The target was 8-oxo-dGTP diphosphatase from Streptococcus pneumoniae.

Target sequence: MPQLATICYIDNGKELLMLHRNKKPNDVHEGKWIGVGGKLERGETPQECAVREILEETGLKAKPVLKGVITFPEFTPDLDWYTYVFKVTEFEGDLIDCNEGMLEWVPYDEVLSKPTWEGDHTFVEWLLEDKPFFSAKFVYDGDKLLDTQVDFYE

Starting minibinder: GKLPLTPEQQREARRLARELLQKILDEASKASARSSGKSSSVKDLSPEERAENERRARDIRIAKDFRKMIESGEAKNEADYERQKARTEAAIQ

Co-folded model of the target and the binder:
Amino acid sequence: MPQLATICYIDNGKELLMLHRNKKPNDVHEGKWIGVGGKLERGETPQECAVREILEETGLKAKPVLKGVITFPEFTPDLDWYTYVFKVTEFEGDLIDCNEGMLEWVPYDEVLSKPTWEGDHTFVEWLLEDKPFFSAKFVYDGDKLLDTQVDFYE
Amino acid sequence: GKLPLTPEQQREARRLARELLQKILDEASKASARSSGKSSSVKDLSPEERAENERRARDIRIAKDFRKMIESGEAKNEADYERQKARTEAAIQ
């Protein structure tokens, strides 16, 4: 069965909220800065998962907007990943002080200087440029991005 | 070892986890409202606001822990399941 997941970029108009993944053993994202998100649970839509993950990781109540889907063939051993990508500009509440990870507001011009997945630079740019809804494929071998494909839907 | 949750335990746990998460979402709406484009720093909170924020963080962790038990379909033992259920019920109140 493939792994279904969400990734959400919370955008305050000048910065993206990012999570530094450096505290979980056996984390596929170890050492990287990524958006807020997680795996879908049984019976959840991508929207429900995004809302729940944002609440659990940041304490915020949000209205995420689905911007695209990325397929990562064999991103982890024996599993293809299908990740629903959200942009979040409508949110309320205060960030919680969470012991599970480090959340930081990262200015747009500093996002690409963070240790991220190579392909994340590409789709984060799509989000910041308000590209149409996308369906993409990013093929990794370990940390190395081997291939990308994208379709935009107007 | 680990003790598999029964289908009834799983349904009850899902109901309680959902109820706690809904309570937390409702509380987030009552917190300081923010227009799109900004959220407050934790450092800017008054002592009362900080205590509330810590309580919210604790309740979120309780909900998440119970959800992870449901997702795995297992608990360490029956006592662990009952303890987590009681924590969740208390947090809902």

All structures and binding effects were computed rather than measured.

## Round 1

The substitutions were Ser39 to Val and Ser40 to Arg, in a binder loop where both serines only grazed target Leu95. The variant's affinity was estimated to be slightly higher than the start's, making it the incumbent. Val39 nestled against target Leu60, Phe91, Glu92 and Leu95, while Arg40 formed a salt bridge with Asp94 and a backbone hydrogen bond with Leu95. Either nonpolar burial or charge pairing could have helped.

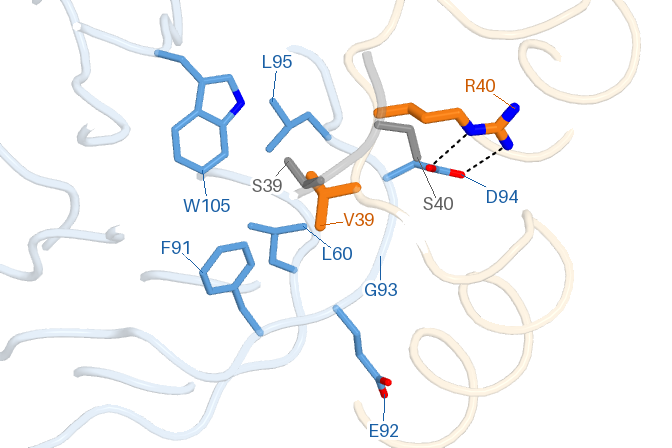
Ser39 to Val and Ser40 to Arg, with old side chains gray, new ones orange, and target residues including Phe91, Asp94 and Leu95 blue. These views use one predicted model apiece and draw its polar contacts as dashes; some don't hold up in repeat predictions, and the text doesn't count them.

## Round 2

Arg14 to Asp and Leu45 to Asn replaced binder residues resting on target Arg42 and Asp94, respectively. Together, they appeared to strongly disfavor modelled binding. The binder could not be placed reliably, so no contacts explained the drop.

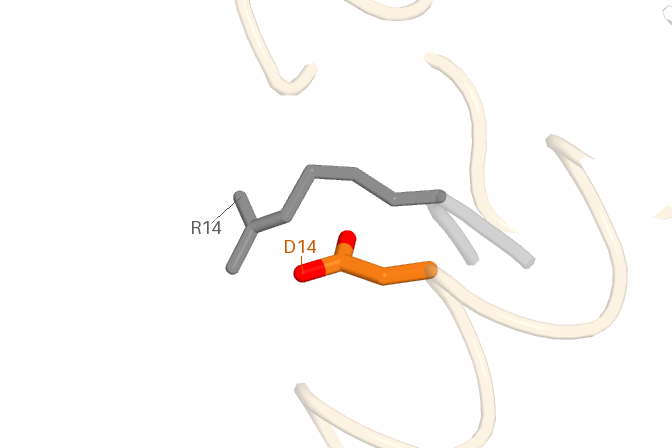
Arg14 to Asp, with the incumbent overlaid on the variant.

## Round 3

Ser35 to His and Asn53 to Phe changed binder residues hydrogen-bonded to target Asp94 and the Leu95 backbone, respectively. Carrying both, the binder was predicted to bind like the incumbent, which was retained. It sat differently, with His35 on target Phe91 and Phe53 on Gly59 and Ile96. New packing may have offset the lost hydrogen bonds.

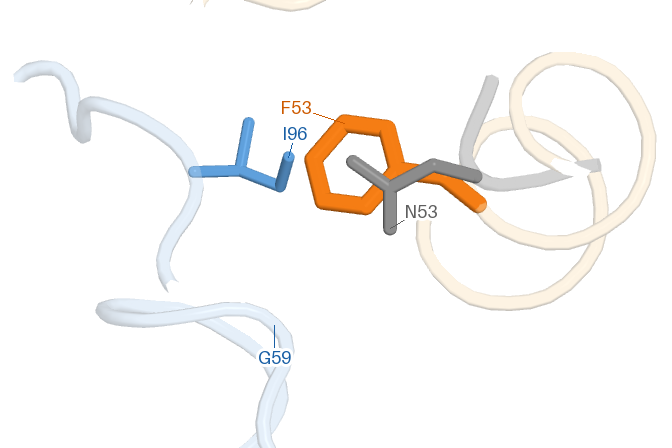
Overlay of Asn53 to Phe near target Gly59 and Ile96.

## Round 4

In the binder's second helix, Ala57 to Met and Lys64 to Thr altered residues touching target Ile96 and Glu56, respectively. With these substitutions, affinity was expected to fall sharply. No dependable binding mode emerged. Methionine may have crowded Ile96, or threonine may have lacked the reach and charge to suit Glu56.

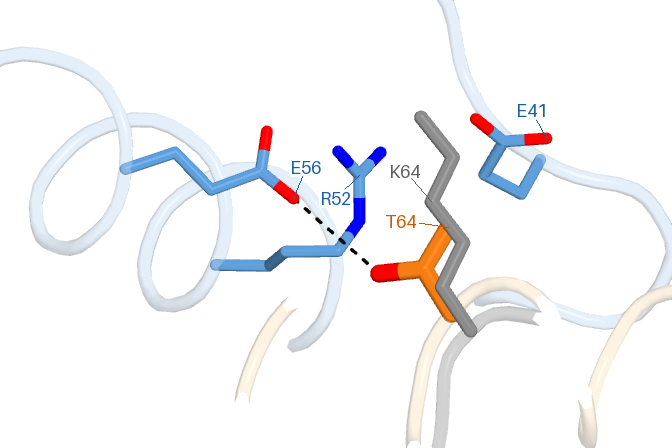
Overlay of Lys64 to Thr near target Glu41, Arg52 and Glu56.

## Round 5

Ser29 to Arg came with Val39 to Met. Binder Ser29 had hydrogen-bonded to target Glu92, and Val39 had occupied the patch around target Phe91. Estimated affinity was far below the incumbent's. The binder's position was uncertain, but either longer side chain might have overfilled its site.

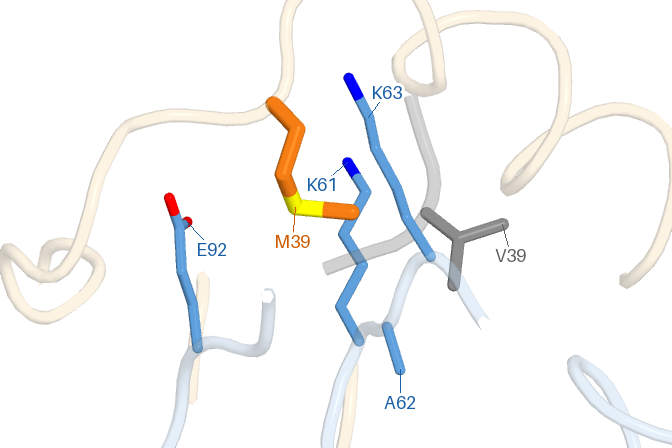
Overlay of Val39 to Met near target Lys61 and Glu92.

## Round 6

This round combined Arg56 to Ser and Arg67 to Gln. Binder Arg56 had hydrogen-bonded to the target backbone at Gly59 and Asp94, and Arg67 had salt-bridged target Glu41 and Glu56. As a pair, the substitutions were predicted to weigh heavily against binding. No convincing complex formed, perhaps because shorter, neutral side chains could not supply those interactions.

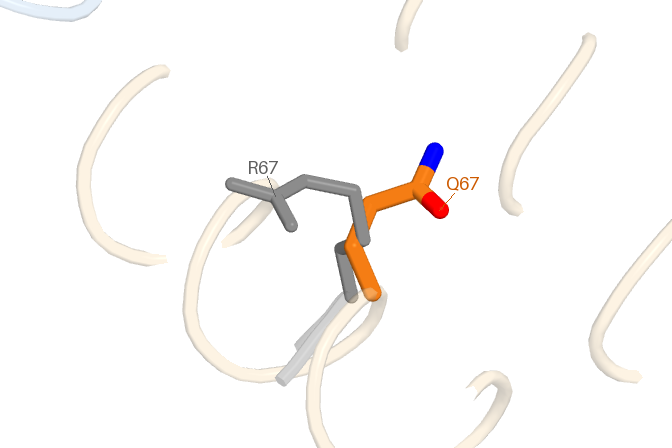
Arg67 to Gln, with the two binders superimposed.

## Round 7

Arg40 to Trp and Lys64 to His replaced the binder residues paired with target Asp94 and lying against target Glu56, respectively. With both, the binder was computed to bind far worse than the incumbent. Its placement was unresolved, though removing positive charge beside two acidic residues was a plausible cause.

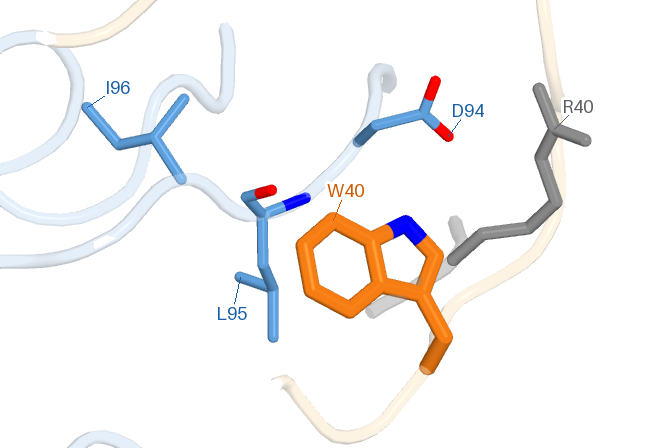
Arg40 to Trp near target Asp94, Leu95 and Ile96.

## Round 8

Arg14 to Lys and Arg18 to His changed the binder's first helix, where Arg14 had leaned on target Arg42 and Arg18 had hydrogen-bonded to the Arg42 and Gly43 backbone. Affinity was expected to stay about level, and the incumbent stood. Neither new residue kept a steady contact, while binder Lys68 gained a salt bridge to target Glu41. The old contacts seemed dispensable or compensated.

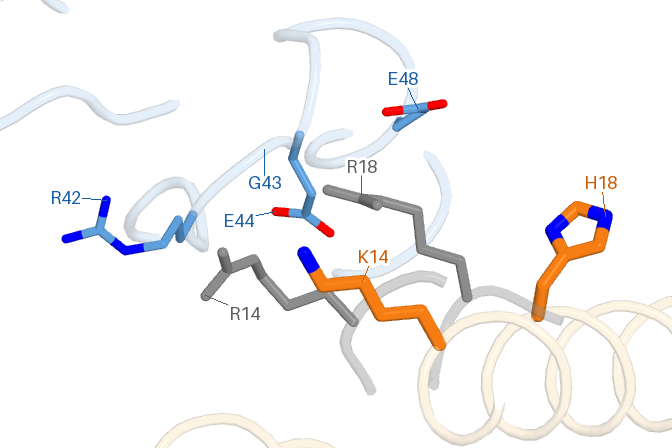
Arg14 to Lys and Arg18 to His near target Arg42 and Gly43.

## Round 9

Arg18 to Pro and Arg40 to Lys altered binder residues that had engaged target Gly43 and Asp94, respectively. The variant's affinity was estimated to be lower than the incumbent's. Pro18 made no lasting contact, and Lys40 kept the backbone hydrogen bonds but lost the salt bridge and packing with Asp94. That loss, or proline straining the helix, could have been responsible.

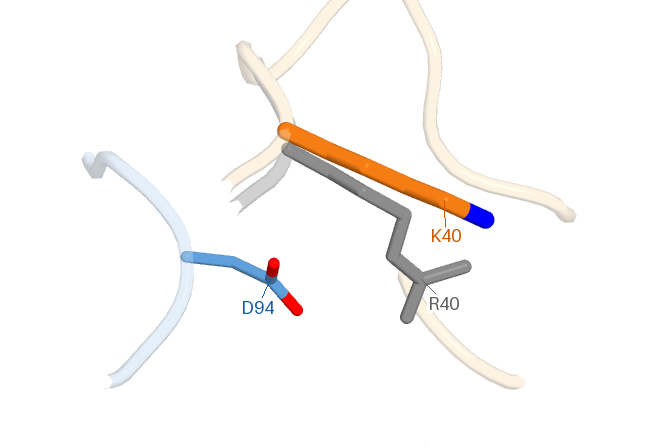
Arg40 to Lys beside target Asp94.

## Round 10

Ile24 to Leu was paired with Ala63 to Phe. Binder Ile24 had only brushed target Leu55, and Ala63 had no regular partner. Together, the substitutions appeared to strongly favor modelled binding, and the variant became the incumbent. Leu24 now packed against target Leu55, and Phe63 lay across Arg52 and Glu56. Better surface coverage was the likely reason, since even charged side chains offer nonpolar stems for a ring to rest on.

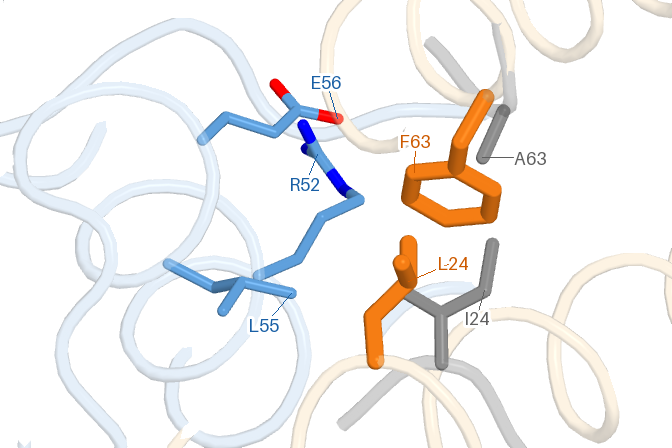
Ile24 to Leu and Ala63 to Phe near target Arg52, Leu55 and Glu56.

## Round 11

Leu21 to Met and Ser41 to Glu changed binder residues that had rested on target Arg52 and skimmed Leu95, respectively. Carrying these, the binder was predicted to bind much like the incumbent, which stayed. Met21 reached target Val51 as well as Arg52, and binder Glu41 met target Trp105. Binder Phe63 left Arg52, however, possibly cancelling those gains.

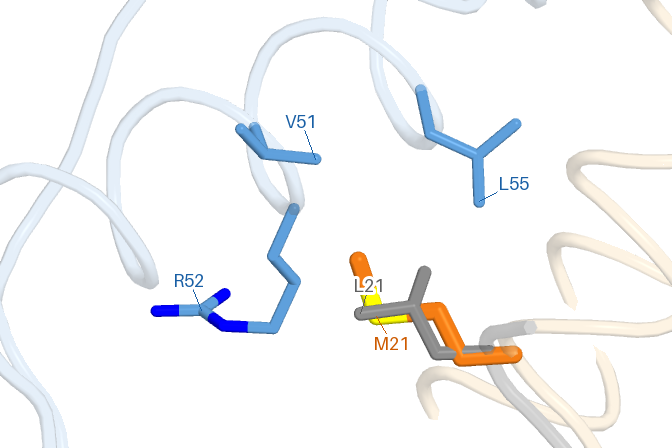
Leu21 to Met near target Val51, Arg52 and Leu55.

## Round 12

Ser41 to Glu returned with Ala57 to Ser. Binder Ser41 had grazed target Leu95, and Ala57 had sat on Ile96. Expected affinity hardly moved, and neither substitution was kept. Ser57 still touched target Ile96, suggesting that another small residue fitted there, while the new glutamate scarcely reached the target.

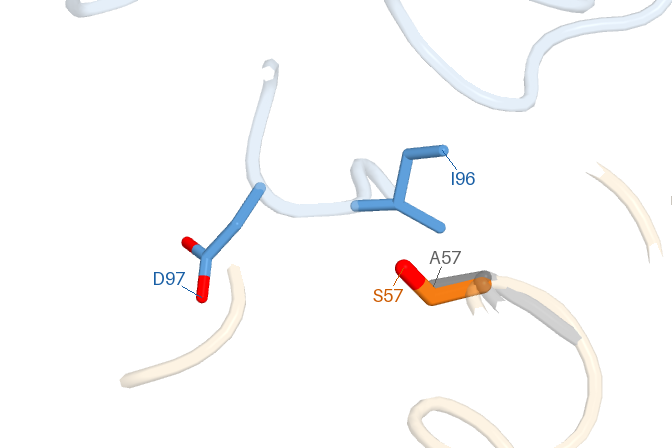
Ala57 to Ser near target Ile96 and Asp97.

## Round 13

Ser32 to Gly accompanied Ser41 to Glu. Binder Ser32 had packed against target Glu92, with Ser41 at the fringe of Leu95. Estimated affinity exceeded the incumbent's, and both substitutions were carried forward. The new residues made only glancing contacts, but binder Ala28 settled onto target Lys61 and binder Ile60 onto target Ile96. As the glutamate had brought no gain in earlier pairings, glycine may have allowed a closer fit, though it was never tested alone.

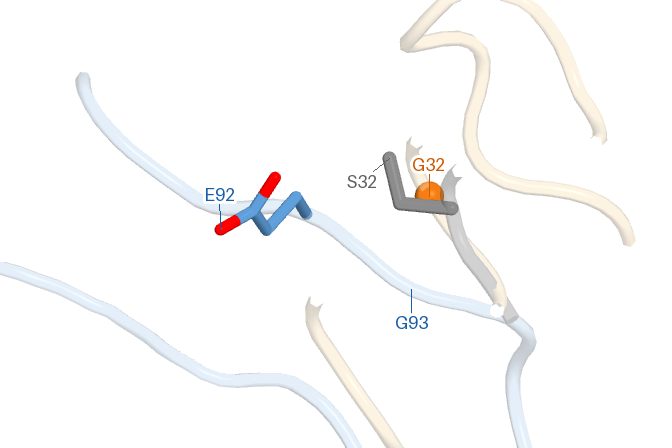
Ser32 to Gly near target Glu92 and Gly93.

## Round 14

The substitutions were Val42 to Leu and Lys64 to Asn. Binder Val42 had touched target Ile96, while Lys64 had lain on target Glu56 and salt-bridged Glu100. Jointly, they were predicted to disfavor binding. Leu42 only skimmed target Leu95 and Asp97, and Asn64 kept Glu56 without the salt bridge. Looser packing around Ile96 and the missing charge could both have mattered.

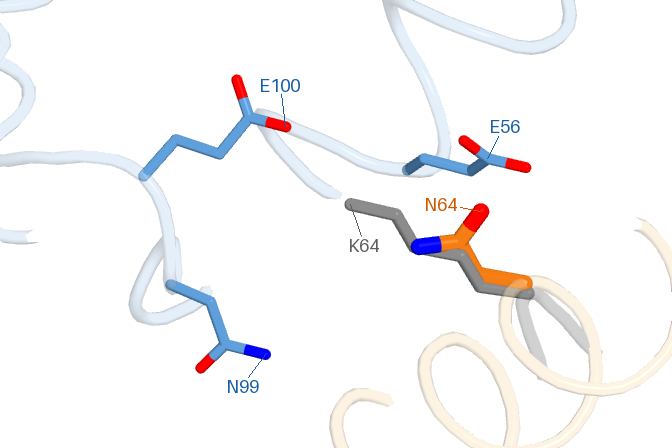
Lys64 to Asn near target Glu56 and Glu100.

## Round 15

In the binder, Ser29 to Ala came with Glu41 to Val. The serine had hydrogen-bonded to target Lys61 and Glu92, and the glutamate had brushed Leu95 and Trp105. This binder was computed to bind far worse than the incumbent. It shifted, leaving Ala29 without a steady partner and Val41 on target Val150 and Phe152. Losing the hydroxyl may have released an anchor.

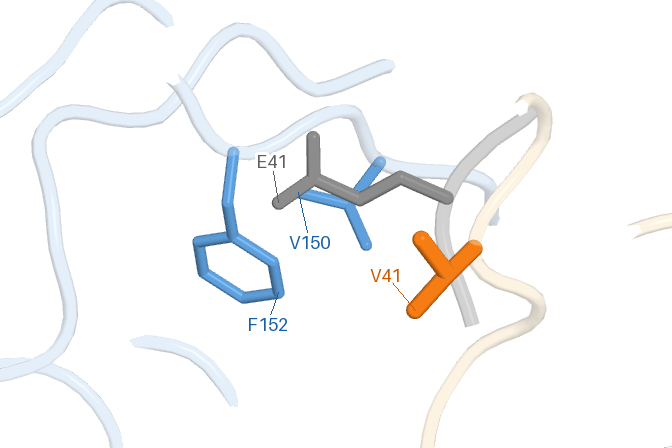
Overlay of binder Glu41 to Val near target Val150 and Phe152.

## Round 16

Ala57 to His and Arg67 to Gln replaced the binder's small residue against target Ile96 and its salt-bridge partner for target Glu41 and Glu56. Affinity was expected to decrease steeply. No trustworthy arrangement was found. Bulk at position 57 and lost charge at 67 were both suspects, echoing rounds 4 and 6.

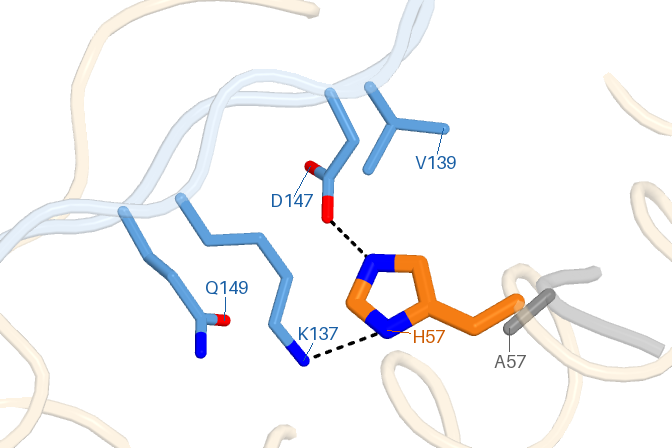
Overlay of Ala57 to His near target Lys137, Val139, Asp147 and Gln149.

## Round 17

The binder received Ser29 to Asn and Glu41 to Trp, again changing the serine bonded to target Lys61 and Glu92 and the glutamate grazing Leu95 and Trp105. Affinity was estimated to be far lower than the incumbent's. In a different pose, Asn29 had no stable contact and Trp41 lay on target Phe152. Asparagine may not have matched serine's geometry, or a hydrophobic residue at 41 may have favored another site.

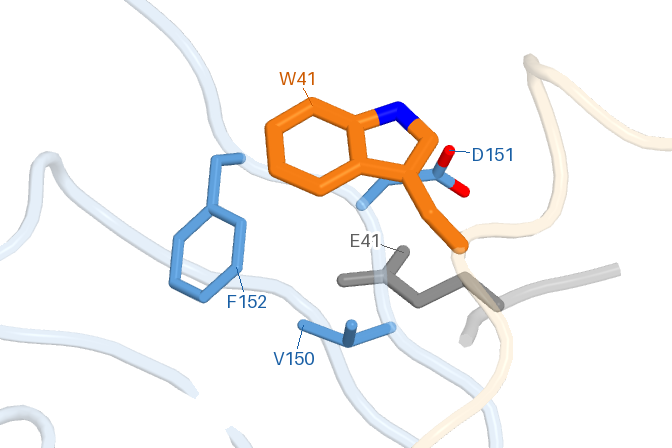
Overlay of binder Glu41 to Trp near target Val150, Asp151 and Phe152.

## Round 18

Ala28 to Ile joined Lys64 to His. Binder Ala28 had contacted target Leu60 and Lys61, and Lys64 had engaged Glu56 and Glu100. The pair appeared to disfavor modelled binding. Ile28 lay against target Lys61 and Glu92, and His64 hydrogen-bonded to Glu56 but made no salt bridge with Glu100. Besides that loss, isoleucine may have nudged the first helix, since binder Leu25 and Ala31 both lost contacts.

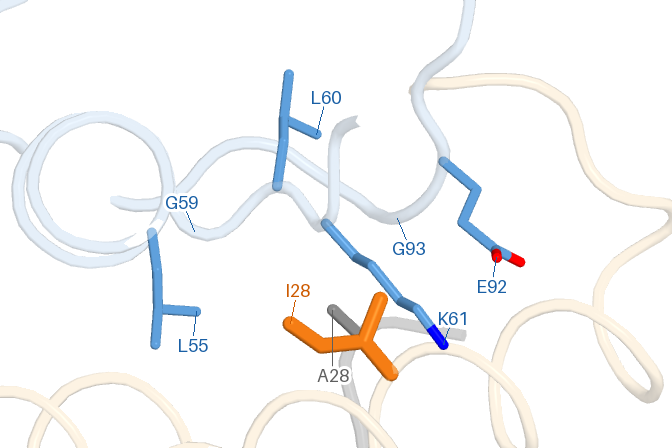
Ala28 to Ile near target Leu60, Lys61 and Glu92.

## Round 19

Asn53 to Gln and Phe63 to Leu changed binder residues that had hydrogen-bonded to the target's Leu95 backbone and covered Arg52 and Glu56, respectively. Carrying both, the binder was predicted to bind far worse than the incumbent. Gln53 kept the hydrogen bond and reached target Ile96, but Leu63 hardly met Glu56, and binder Arg40 lost its backbone bond to Leu95. The missing ring or a disturbed loop could have explained the drop.

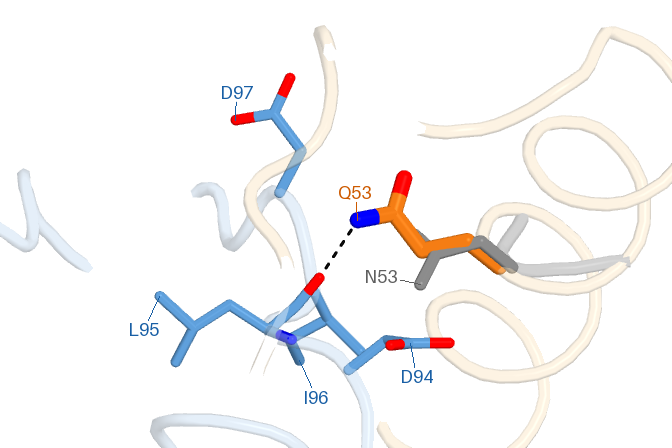
Asn53 to Gln near target Asp94, Leu95 and Ile96.

## Final design

The best design came from round 13 and was predicted to bind far better than the start. It carried Ile24 to Leu, Ser32 to Gly, Ser39 to Val, Ser40 to Arg, Ser41 to Glu and Ala63 to Phe.

Final sequence: GKLPLTPEQQREARRLARELLQKLLDEASKAGARSSGKVREVKDLSPEERAENERRARDIRIFKDFRKMIESGEAKNEADYERQKARTEAAIQ

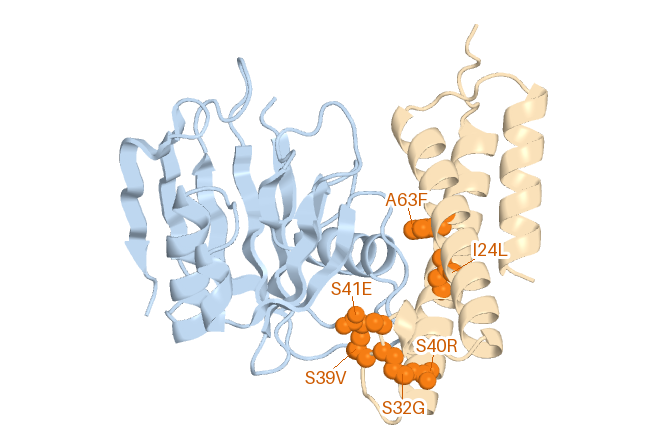
The final complex, with the target pale blue, the binder pale orange and side chains differing from the start as orange spheres.

Because substitutions came in pairs, preferences at single positions remained inferences. The predictions favored nonpolar packing by binder Leu24 on target Leu55, Val39 on the Leu60, Phe91 and Leu95 patch, Val42 and Ile60 on Ile96, and an aromatic Phe63 across Arg52 and Glu56. They also favored positive binder residues facing target acids, with Arg40 at Asp94, Lys64 at Glu100, and Arg67 at Glu41 and Glu56. Binder Ser29 supplied hydrogen bonds to target Lys61 and Glu92, as Arg56 did to the Gly59 backbone, and small side chains suited binder positions 28, 32 and 57.

The predictions argued against removing those positive charges, replacing Ser29, adding bulk at binder positions 28 or 57, shrinking Phe63, or making binder position 41 hydrophobic.